Interviewer: The target is a phosphoesterase from Fictibacillus: MKIVIISDTHMPRKAPKLPTMLLQELSEADHIIHAGDVTGMELLKSLTTFAPVTAVSGNVDEEHVKKMLPKKAQLLFDGVSIGIVHGHEGKGRTTKERAWRSFEQDVPDIIIFGHSHIPHHEIFEQTVLFNPGSPTDKRRQKQFSFGVLAIENRHAELKTIYFD

The starting minibinder is: ERKITIEDEKATIEIEFNPDGTFELIIKFKDKKIRERLFFDEETIKDSRELLFPFFPDFIFFLQ

Computed backbone of the complex, before any changes:
């Protein structure tokens, strides 16, 4: 099972279309995760043409998108548990801390978050904390990025793909 | 406290309403080891069709 993980696309404002590198991975995806700040409905519709989408709302998503999307999500894929939250709300001083605290009563194997546009991959108390960065709005990062999660035989392999 | 269950050919959908006005959507897919739990703020929903559209584009016709 291949899962493509994106966040903070800020489309169409930051990019008129998805990058070729991302489109190549999306064409083979079994599922798509968007960790918030989409920001428009057109991107969500476009993503559903590739695979089923689980998305959470971010702080700058358009109002009708915010009304349709959950604030956080929990997924279970073949024995691997995944929590998803944008990380802009909640308890904590940092985005990472807010993401962690969003799941402290039911800790998953992987927490996916966004908001900071900073790719992050860390193991904290046996939980993977993962931010894919942004494929379209890199801010101060040297490269654009997104995540790919492969789940096979109850094993999870998670990586960040960087591109220019 | 309140719970609504919707049966579909592909999945069971449960909606659980919390005392604070928030609610959760639980999706249990019948043919896969896939389960989703989605957490909604009370302010984010106006119409049940909008809630389920991303997961079941055809769901709108079954609610009528």

All structures and outcomes here are computed predictions about the interface, not measurements.

The first binder mutant is p.Arg37Phe/p.Thr44Ser/p.Asp47Tyr. Arg37 pairs backbones with target Gln74, Thr44 rests on target Lys67, and Asp47 has no lasting contact. Is it expected to bind less well than the starting design?

Designer: Yes, predicted binding is far weaker. No reliable bound arrangement emerges, so there are no new contacts to explain the loss.

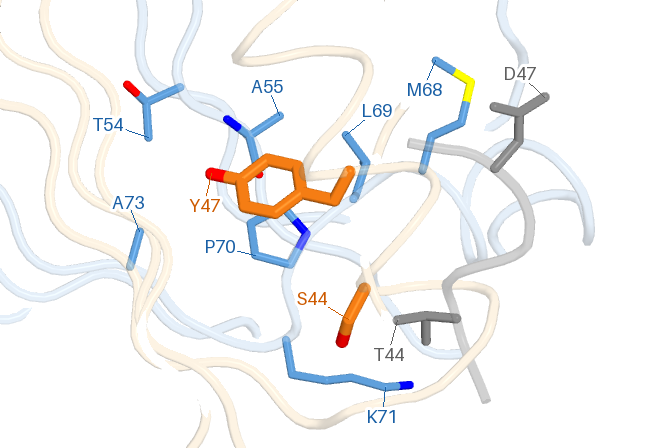
Swaps p.Thr44Ser/p.Asp47Tyr are overlaid on the earlier pose near target Met68 and Leu69, with old side chains gray, new ones orange and target residues blue. The close-ups each come from a single predicted structure, whose polar contacts are dashed; the text goes by what most predictions agree on, which may be fewer bonds.

Interviewer: In p.Phe40Gln/p.Asp41Leu/p.Glu50Asp, the original Phe40 lies against target Leu69 and Pro70, Asp41 meets target Lys71, and Glu50 grazes target Met68. Is predicted binding tighter or looser?

Designer: Much looser in the prediction, and the binder cannot be placed with confidence. Polar glutamine may suit that hydrophobic patch poorly, though the other swaps could contribute.

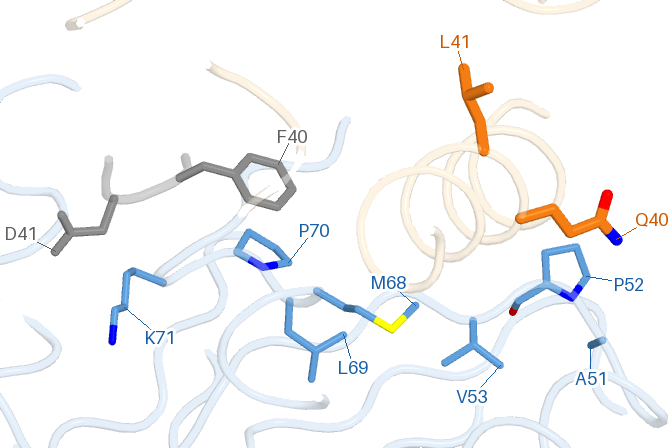
Swaps p.Phe40Gln/p.Asp41Leu are overlaid on the earlier pose beside target Leu69, Pro70 and Lys71.

Interviewer: Take p.Ile34Leu/p.Arg35Tyr/p.Phe40Ile, on the binder's fourth strand. Ile34 touches target Met1 and Phe77, Arg35 pairs backbones with target Leu76, and Phe40 covers target Leu69 and Pro70. True or false: it would outperform the running best in predicted binding.

Designer: False, it would underperform badly, with no dependable pose. Losing Phe40 again suggests that its ring matters, without proving it.

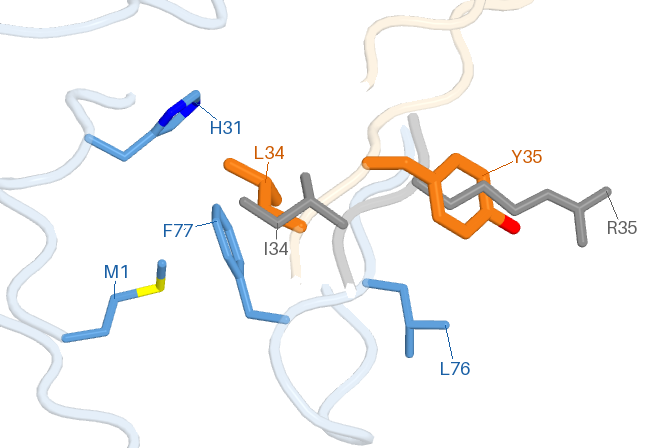
Swaps p.Ile34Leu/p.Arg35Tyr appear with target Met1, Leu76 and Phe77.

Interviewer: In p.Phe29His/p.Ile34Leu/p.Thr44Ser, third-strand Phe29 has no stable target contact, Ile34 touches target Met1 and Phe77, and helical Thr44 meets target Lys67. Describe the change in predicted affinity.

Designer: Predicted affinity rises, making this the running best. Leu34 sits against target Leu75 and Phe77, Ser44 only brushes target Lys67, and His29 stays off the interface. Binder Lys32 gains a hydrogen bond to the backbone of target Asp30. Leucine may fit its hydrophobic neighbours better, but both Leu34 and Ser44 also occur in earlier losers, so context seems to matter.

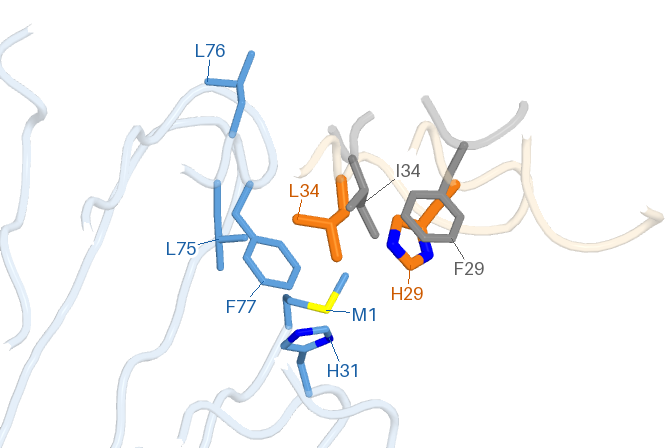
Swaps p.Ile34Leu/p.Phe29His appear with target Met1, Leu75 and Phe77.

Interviewer: Next is p.Glu36Asp/p.Leu51Ile/p.Pro54Ala/p.Phe55Trp. Glu36 hydrogen-bonds to target Thr54 and touches target Leu75. Leu51 grazes target Met68, Pro54 rests on it, and Phe55 meets target Val53. Is it expected to bind less well than the running best?

Designer: Yes, predicted binding is weaker. Asp36 keeps target Leu75 but loses the hydrogen bond, perhaps because it is shorter. Ile51 contacts target Met68, Ala54 hardly reaches it, and Trp55 lies on target Thr54 and Pro70. Binder Phe53 also loses target Met41 and Lys45.

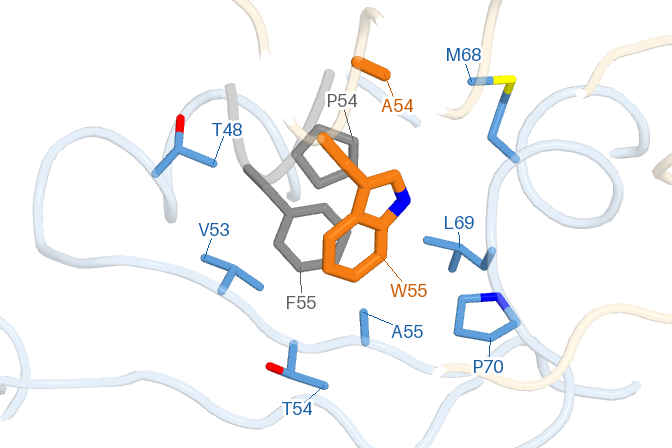
Swaps p.Phe55Trp/p.Pro54Ala appear with target Val53, Thr54, Met68 and Pro70.

Interviewer: For p.Leu34Trp/p.Leu38Val/p.Glu50Leu, Leu34 starts against target Leu75 and Phe77, Leu38 against target Pro70 and Ala73, and Glu50 hydrogen-bonded to target His64. Relative to the running best, is modelled binding tighter or looser?

Designer: Far looser as modelled, with no trustworthy placement. Tryptophan could crowd its site, valine could fall short, and leucine cannot make glutamate's hydrogen bond, but these possibilities cannot be separated.

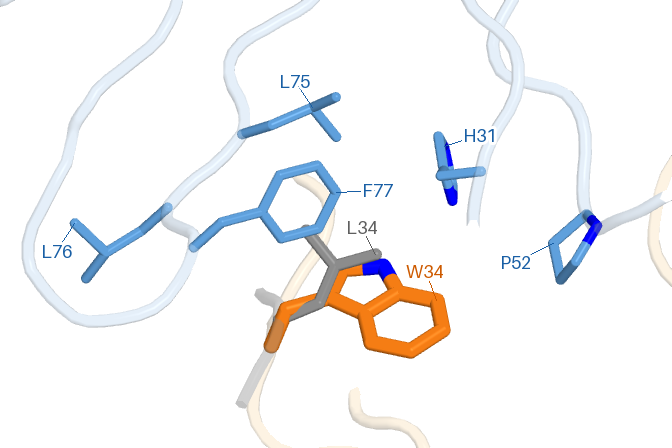
Swap p.Leu34Trp appears with target His31, Leu75 and Phe77.

Interviewer: Consider p.Asp41Gln/p.Ser44Tyr/p.Phe53Asp. Asp41 forms a salt bridge with target Lys71, Ser44 brushes target Lys67, and Phe53 contacts target Met41 and Lys45. True or false: it is predicted to beat the running best.

Designer: False, it would underperform. Gln41 touches target Lys71 without the charge pairing, Tyr44 meets target Lys67, and Asp53 has no stable partner. The pose shifts, and binder Lys32 and Ile45 lose their hydrogen bonds to the target backbone. Those losses probably outweigh the tyrosine contact.

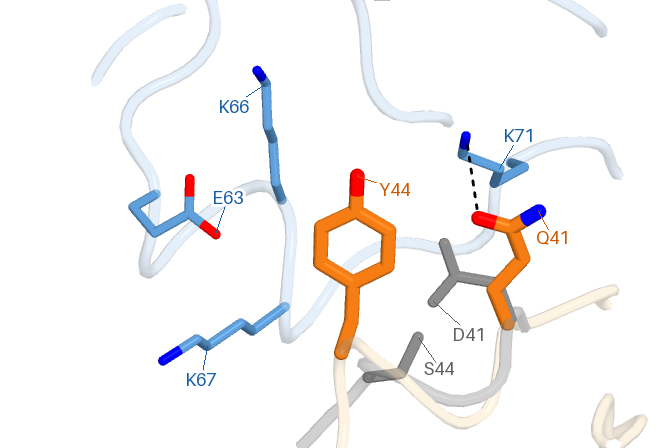
Swaps p.Ser44Tyr/p.Asp41Gln appear with target Lys67 and Lys71.

Interviewer: In p.Asp8Ala/p.Lys33Asp/p.Asp47Tyr/p.Pro54Phe, neither original aspartate has a lasting contact, Lys33 pairs backbones with target Asp78, and Pro54 touches target Met68. What happens to predicted affinity?

Designer: It rises, and all four swaps carry forward. On the binder helix, Phe54 reaches target Met41, Leu44, Thr48 and Met68, while Tyr47 covers target His64, Lys67 and Met68. Asp33 keeps the backbone bond despite the like charge of target Asp78, and Ala8 stays clear. Binder Ser44 now hydrogen-bonds to the backbone of target Lys67, as binder Ile45 lets go. The rings plausibly fill space against the target's helices, though neither is tested alone.

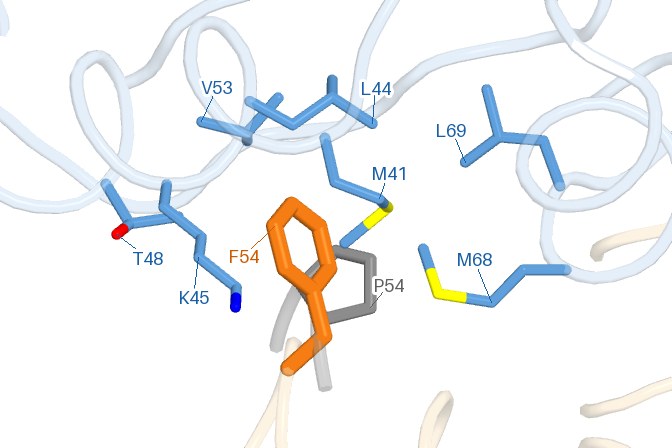
Swap p.Pro54Phe appears with target Met41, Leu44, Thr48 and Met68.

Interviewer: With p.Thr5Phe/p.Arg37Phe/p.Phe39His, Thr5 starts off the interface and Arg37 pairs with target Gln74. Phe39 pairs backbones with target Lys71 and Lys72 and leans on target Lys72 and Gln74. Is it expected to bind less well?

Designer: Yes, much poorer binding is expected. The complex is too uncertain for its contacts to identify a cause.

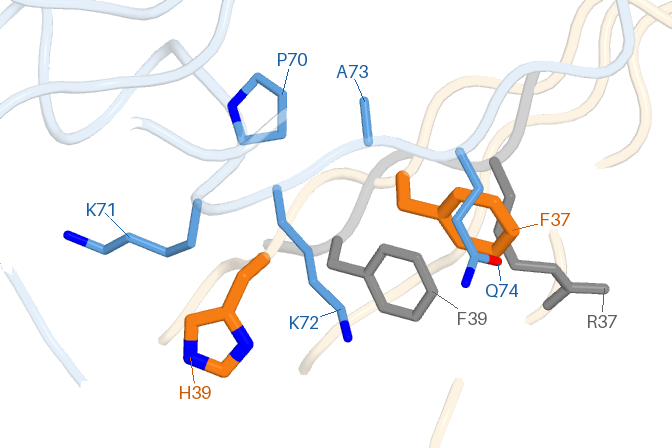
Swaps p.Phe39His/p.Arg37Phe are overlaid on the earlier pose beside target Lys71, Lys72 and Gln74.

Interviewer: Now p.Asp33Glu/p.Phe40Tyr/p.Phe54Leu. Asp33 pairs with target Asp78, Phe40 covers target Leu69 and Pro70, and Phe54 fills the patch around target Met41 and Met68. Is it a tighter or looser binder in the prediction?

Designer: It is predicted to be far looser, without a credible pose. Although the swaps look mild, an added hydroxyl at binder position 40 or a smaller side chain at 54 might spoil a close hydrophobic fit.

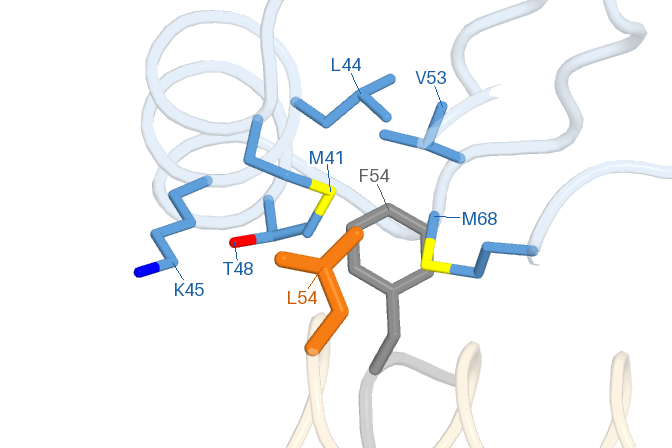
Swap p.Phe54Leu appears with target Met41, Leu44, Thr48 and Met68.

Interviewer: In p.Phe39Gln/p.Ser44Ala/p.Glu50Tyr, Phe39 initially leans on target Lys72 and Gln74, Ser44 bonds to target Lys67, and Glu50 bonds to target His64 while touching target Met68. True or false: predicted binding improves.

Designer: False, it declines. Gln39 keeps the backbone pairing and target Lys72 but loses target Gln74. Ala44 and Tyr50 merely skim target Lys67 and Met68, respectively. The helix's missing hydrogen bonds are a plausible cause.

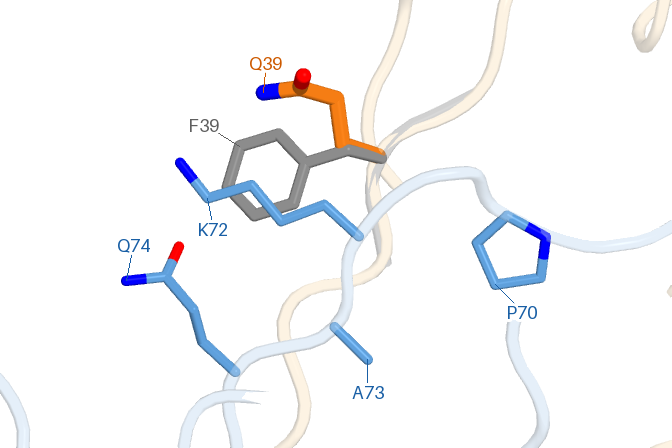
Swap p.Phe39Gln appears with target Lys72 and Gln74.

Interviewer: Take p.Asp33Thr/p.Phe39Glu/p.Asp41Tyr/p.Leu51Thr. Asp33 pairs with target Asp78, Phe39 with target Lys71 and Lys72, Asp41 bridges to target Lys71, and Leu51 now rests on target Met68. Describe the change in predicted affinity.

Designer: It falls steeply, and no convincing complex forms. Giving up a salt bridge and hydrophobic surface together may be too costly.

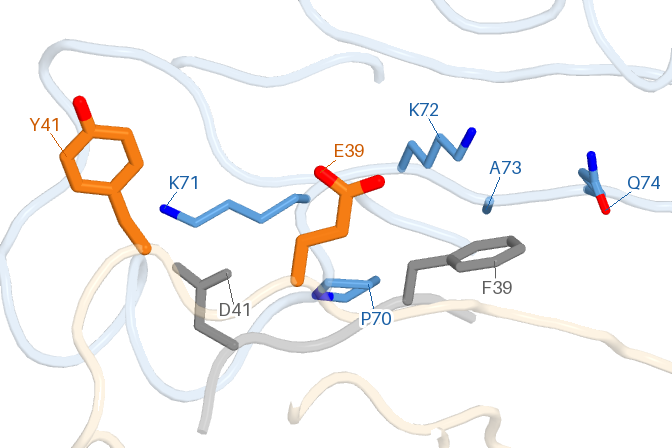
Swaps p.Phe39Glu/p.Asp41Tyr are overlaid on the earlier pose beside target Lys71, Lys72 and Gln74.

Interviewer: Mutant p.Asp33Ser/p.Glu36Gln/p.Asp41Gln neutralizes the acids facing target Asp78, Thr54 and Lys71, respectively. Is it expected to bind less well than the running best?

Designer: Yes, predicted binding is far weaker. Gln36 preserves its contacts, but Ser33 loses the backbone bond and just grazes target Phe77, while Gln41 touches target Lys71 without a salt bridge. New contacts, including a bridge from binder Lys32 to target Asp30, apparently fail to compensate for loosening at both ends of the strand.

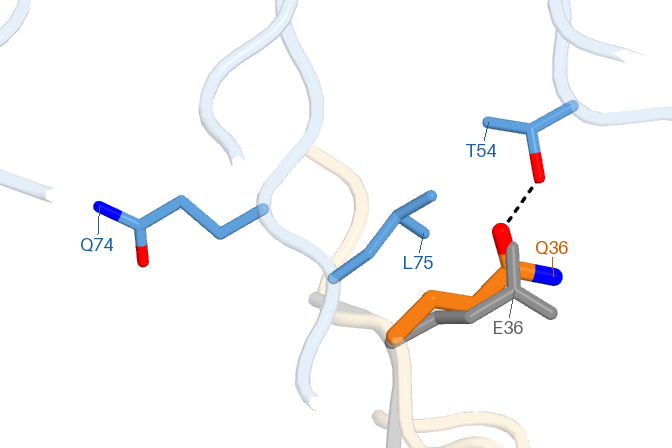
Swap p.Glu36Gln appears with target Thr54 and Leu75.

Interviewer: For p.Arg35Ile/p.Phe39His/p.Asp41Gly, Arg35 starts paired with target Leu76, Phe39 lies on target Lys72 and Gln74, and Asp41 bridges to target Lys71. Is computed binding tighter or looser?

Designer: Computed binding is tighter, so this becomes the running best. Ile35 and His39 keep their backbone bonds, though the Phe39 packing disappears. Gly41 scarcely meets target Lys71, and binder Glu43 takes over the salt bridge. Isoleucine favours strands and glycine may let the loop adjust, but the credit cannot be divided.

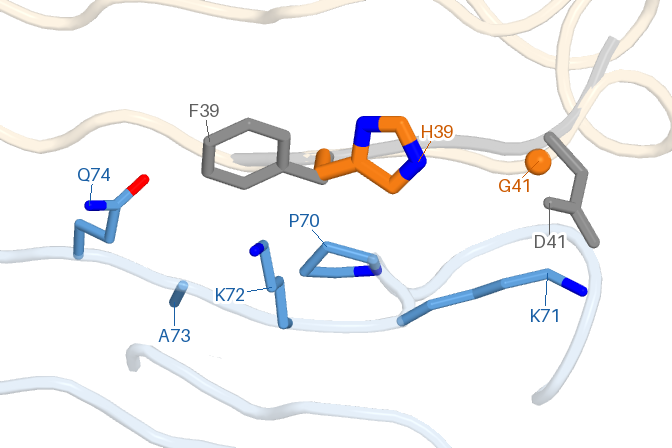
Swaps p.Phe39His/p.Asp41Gly appear with target Lys71, Lys72 and Gln74.

Interviewer: Next is p.Leu34Tyr/p.Arg37Lys/p.Tyr47Phe/p.Phe54Arg. Leu34 touches target Leu75 and Phe77, Arg37 pairs with target Gln74, Tyr47 covers target His64 and Lys67, and Phe54 occupies the patch around target Leu44. True or false: it is expected to outperform the running best.

Designer: False, it would fall far behind. Tyr34 adds target His31, Lys37 stays paired, and Phe47 meets target Lys67 and Met68. However, Arg54 only skims target Met41 and Met68, and binder Asp33 loses its backbone bond. A charged side chain probably suits that largely hydrophobic patch poorly.

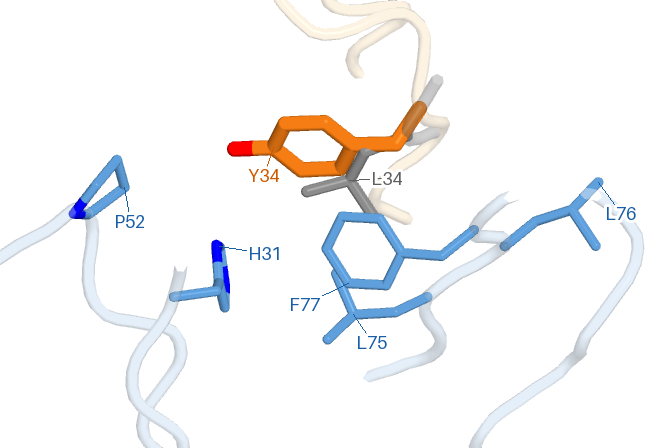
Swap p.Leu34Tyr appears with target His31, Leu75 and Phe77.

Interviewer: In p.Lys32Arg/p.Arg37Phe/p.Leu51Asn, Lys32 initially touches target Met1 and bonds to target Asp30, Arg37 pairs with target Gln74, and Leu51 rests on target Met68. How does predicted affinity change?

Designer: It falls. Arg32 trades target Met1 for a hydrogen bond to target His31, and Phe37 adds packing against target Gln74. Asn51 still touches target Met68, but binder Glu50 loses target His64 and Met68. Polar asparagine may seat the helix less well.

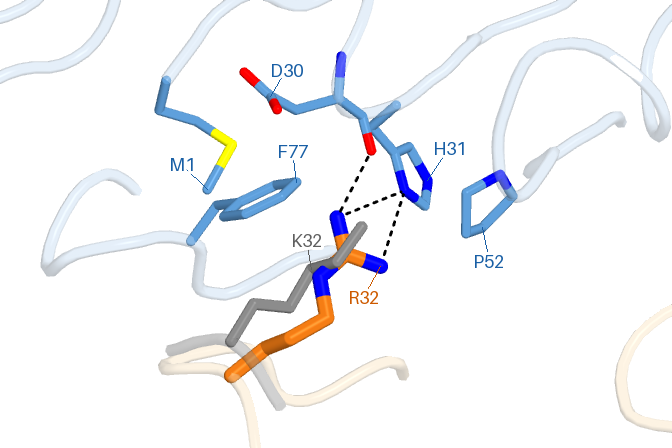
Swap p.Lys32Arg appears with target Met1, Asp30 and His31.

Interviewer: Mutant p.Ala11His/p.Arg37Phe/p.Leu51Asn repeats the swaps facing target Gln74 and Met68, and changes Ala11, which has no regular target partner. Would it be expected to bind less well than the running best?

Designer: Yes, modelled binding is weaker. His11 stays clear and Phe37 again lies on target Gln74, but Asn51 disengages. Binder Glu50 loses its contacts again, and binder Phe54 loses target Met41. The repeat implicates the shared swaps, with Asn51 the likelier culprit because it adjoins Glu50.

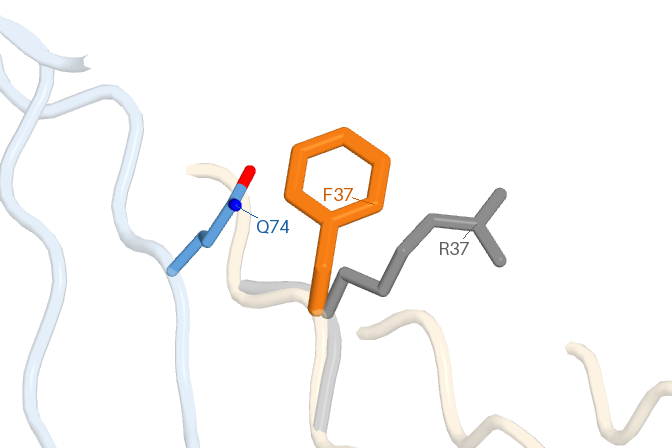
Swap p.Arg37Phe appears with target Gln74.

Interviewer: Consider p.His39Gly/p.Glu43His/p.Tyr47Phe/p.Leu51Phe. His39 pairs with target Lys71 and Lys72, Glu43 bridges to target Lys71, Tyr47 covers target His64 and Lys67, and Leu51 meets target Met68. Is predicted binding tighter or looser?

Designer: It is predicted to be much looser. Gly39 retains the pairing, but His43 loses the bridge. Phe47 contacts target Lys67 and Met68, while Phe51 hardly reaches target Met68 and Leu69. Binder Lys32 and Glu50 also lose hydrogen bonds. Lost charge pairing and a poorer helix fit may both contribute.

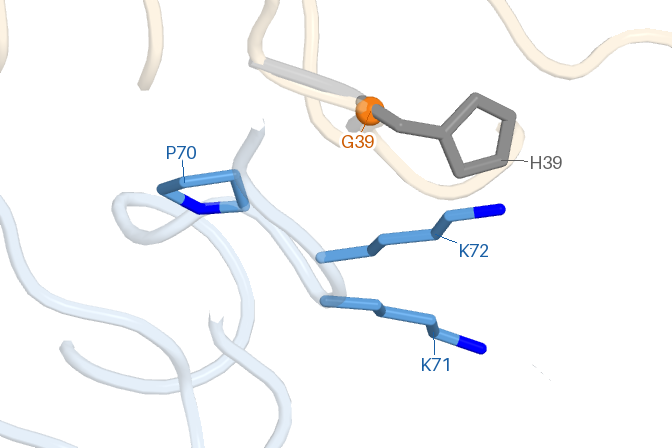
Swap p.His39Gly appears with target Pro70, Lys71 and Lys72.

Interviewer: In p.Lys32Arg/p.His39Ser/p.Lys46Pro/p.Asp58Glu, Lys32 starts against target Met1 and Asp30, His39 pairs with target Lys71 and Lys72, and Lys46 and Asp58 lack stable contacts. True or false: it would beat the running best in predicted binding.

Designer: False, the two would roughly tie, so the running best stays. Arg32 again trades target Met1 for target His31, Ser39 keeps the pairing and touches target Lys72, and Pro46 and Glu58 remain uninvolved. This suggests that binder position 39 works mainly through its backbone.

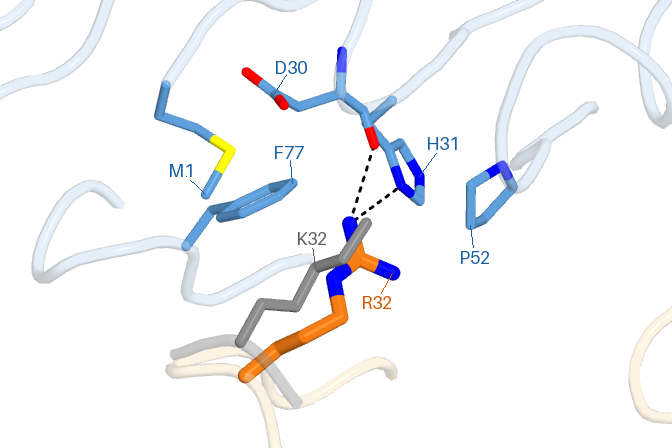
Swap p.Lys32Arg appears beside target Met1, Asp30 and His31.

Interviewer: Which design is best overall?

Designer: The one combining p.Phe29His/p.Ile34Leu/p.Thr44Ser, p.Asp8Ala/p.Lys33Asp/p.Asp47Tyr/p.Pro54Phe and p.Arg35Ile/p.Phe39His/p.Asp41Gly. It is predicted to bind far better than the start, with a confidently modelled interface.

Its sequence is: ERKITIEAEKATIEIEFNPDGTFELIIKHKDKDLIERLHFGEESIKYSRELLFFFFPDFIFFLQ

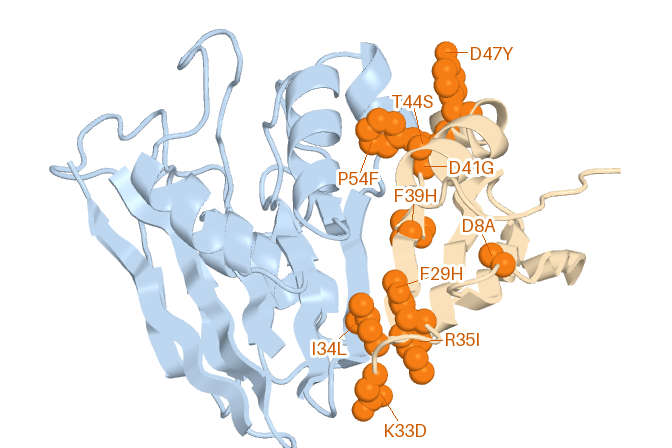
The final complex shows the target in pale blue and the binder in pale orange, with side chains changed from the start as orange spheres.

Interviewer: What does this target want from a binder?

Designer: The predictions favour a binder strand and adjoining loop whose positions 33, 35, 37 and 39 pair backbones along target Lys71 to Asp78. Alongside these, hydrophobic binder residues Leu34, Leu38 and Phe40 cover target Leu75, Phe77, Ala73, Pro70 and Leu69, while binder position 36 needs enough length to hydrogen-bond to target Thr54.

On the binder helix, they favour aromatic rings at 47, against target His64 and Lys67, and at 54, among target Met41, Leu44 and Met68, with leucine at 51. Polar contacts border this packing: binder Ser44 bonds to the backbone of target Lys67, binder Glu50 bonds to target His64, and an acid at binder position 41 or 43 pairs with target Lys71.

They disfavour replacing binder Phe40, putting small or charged residues at 54 or polar ones at 51, and leaving target Lys71 without an acidic partner. Because every mutant combines swaps, each of these preferences remains an inference.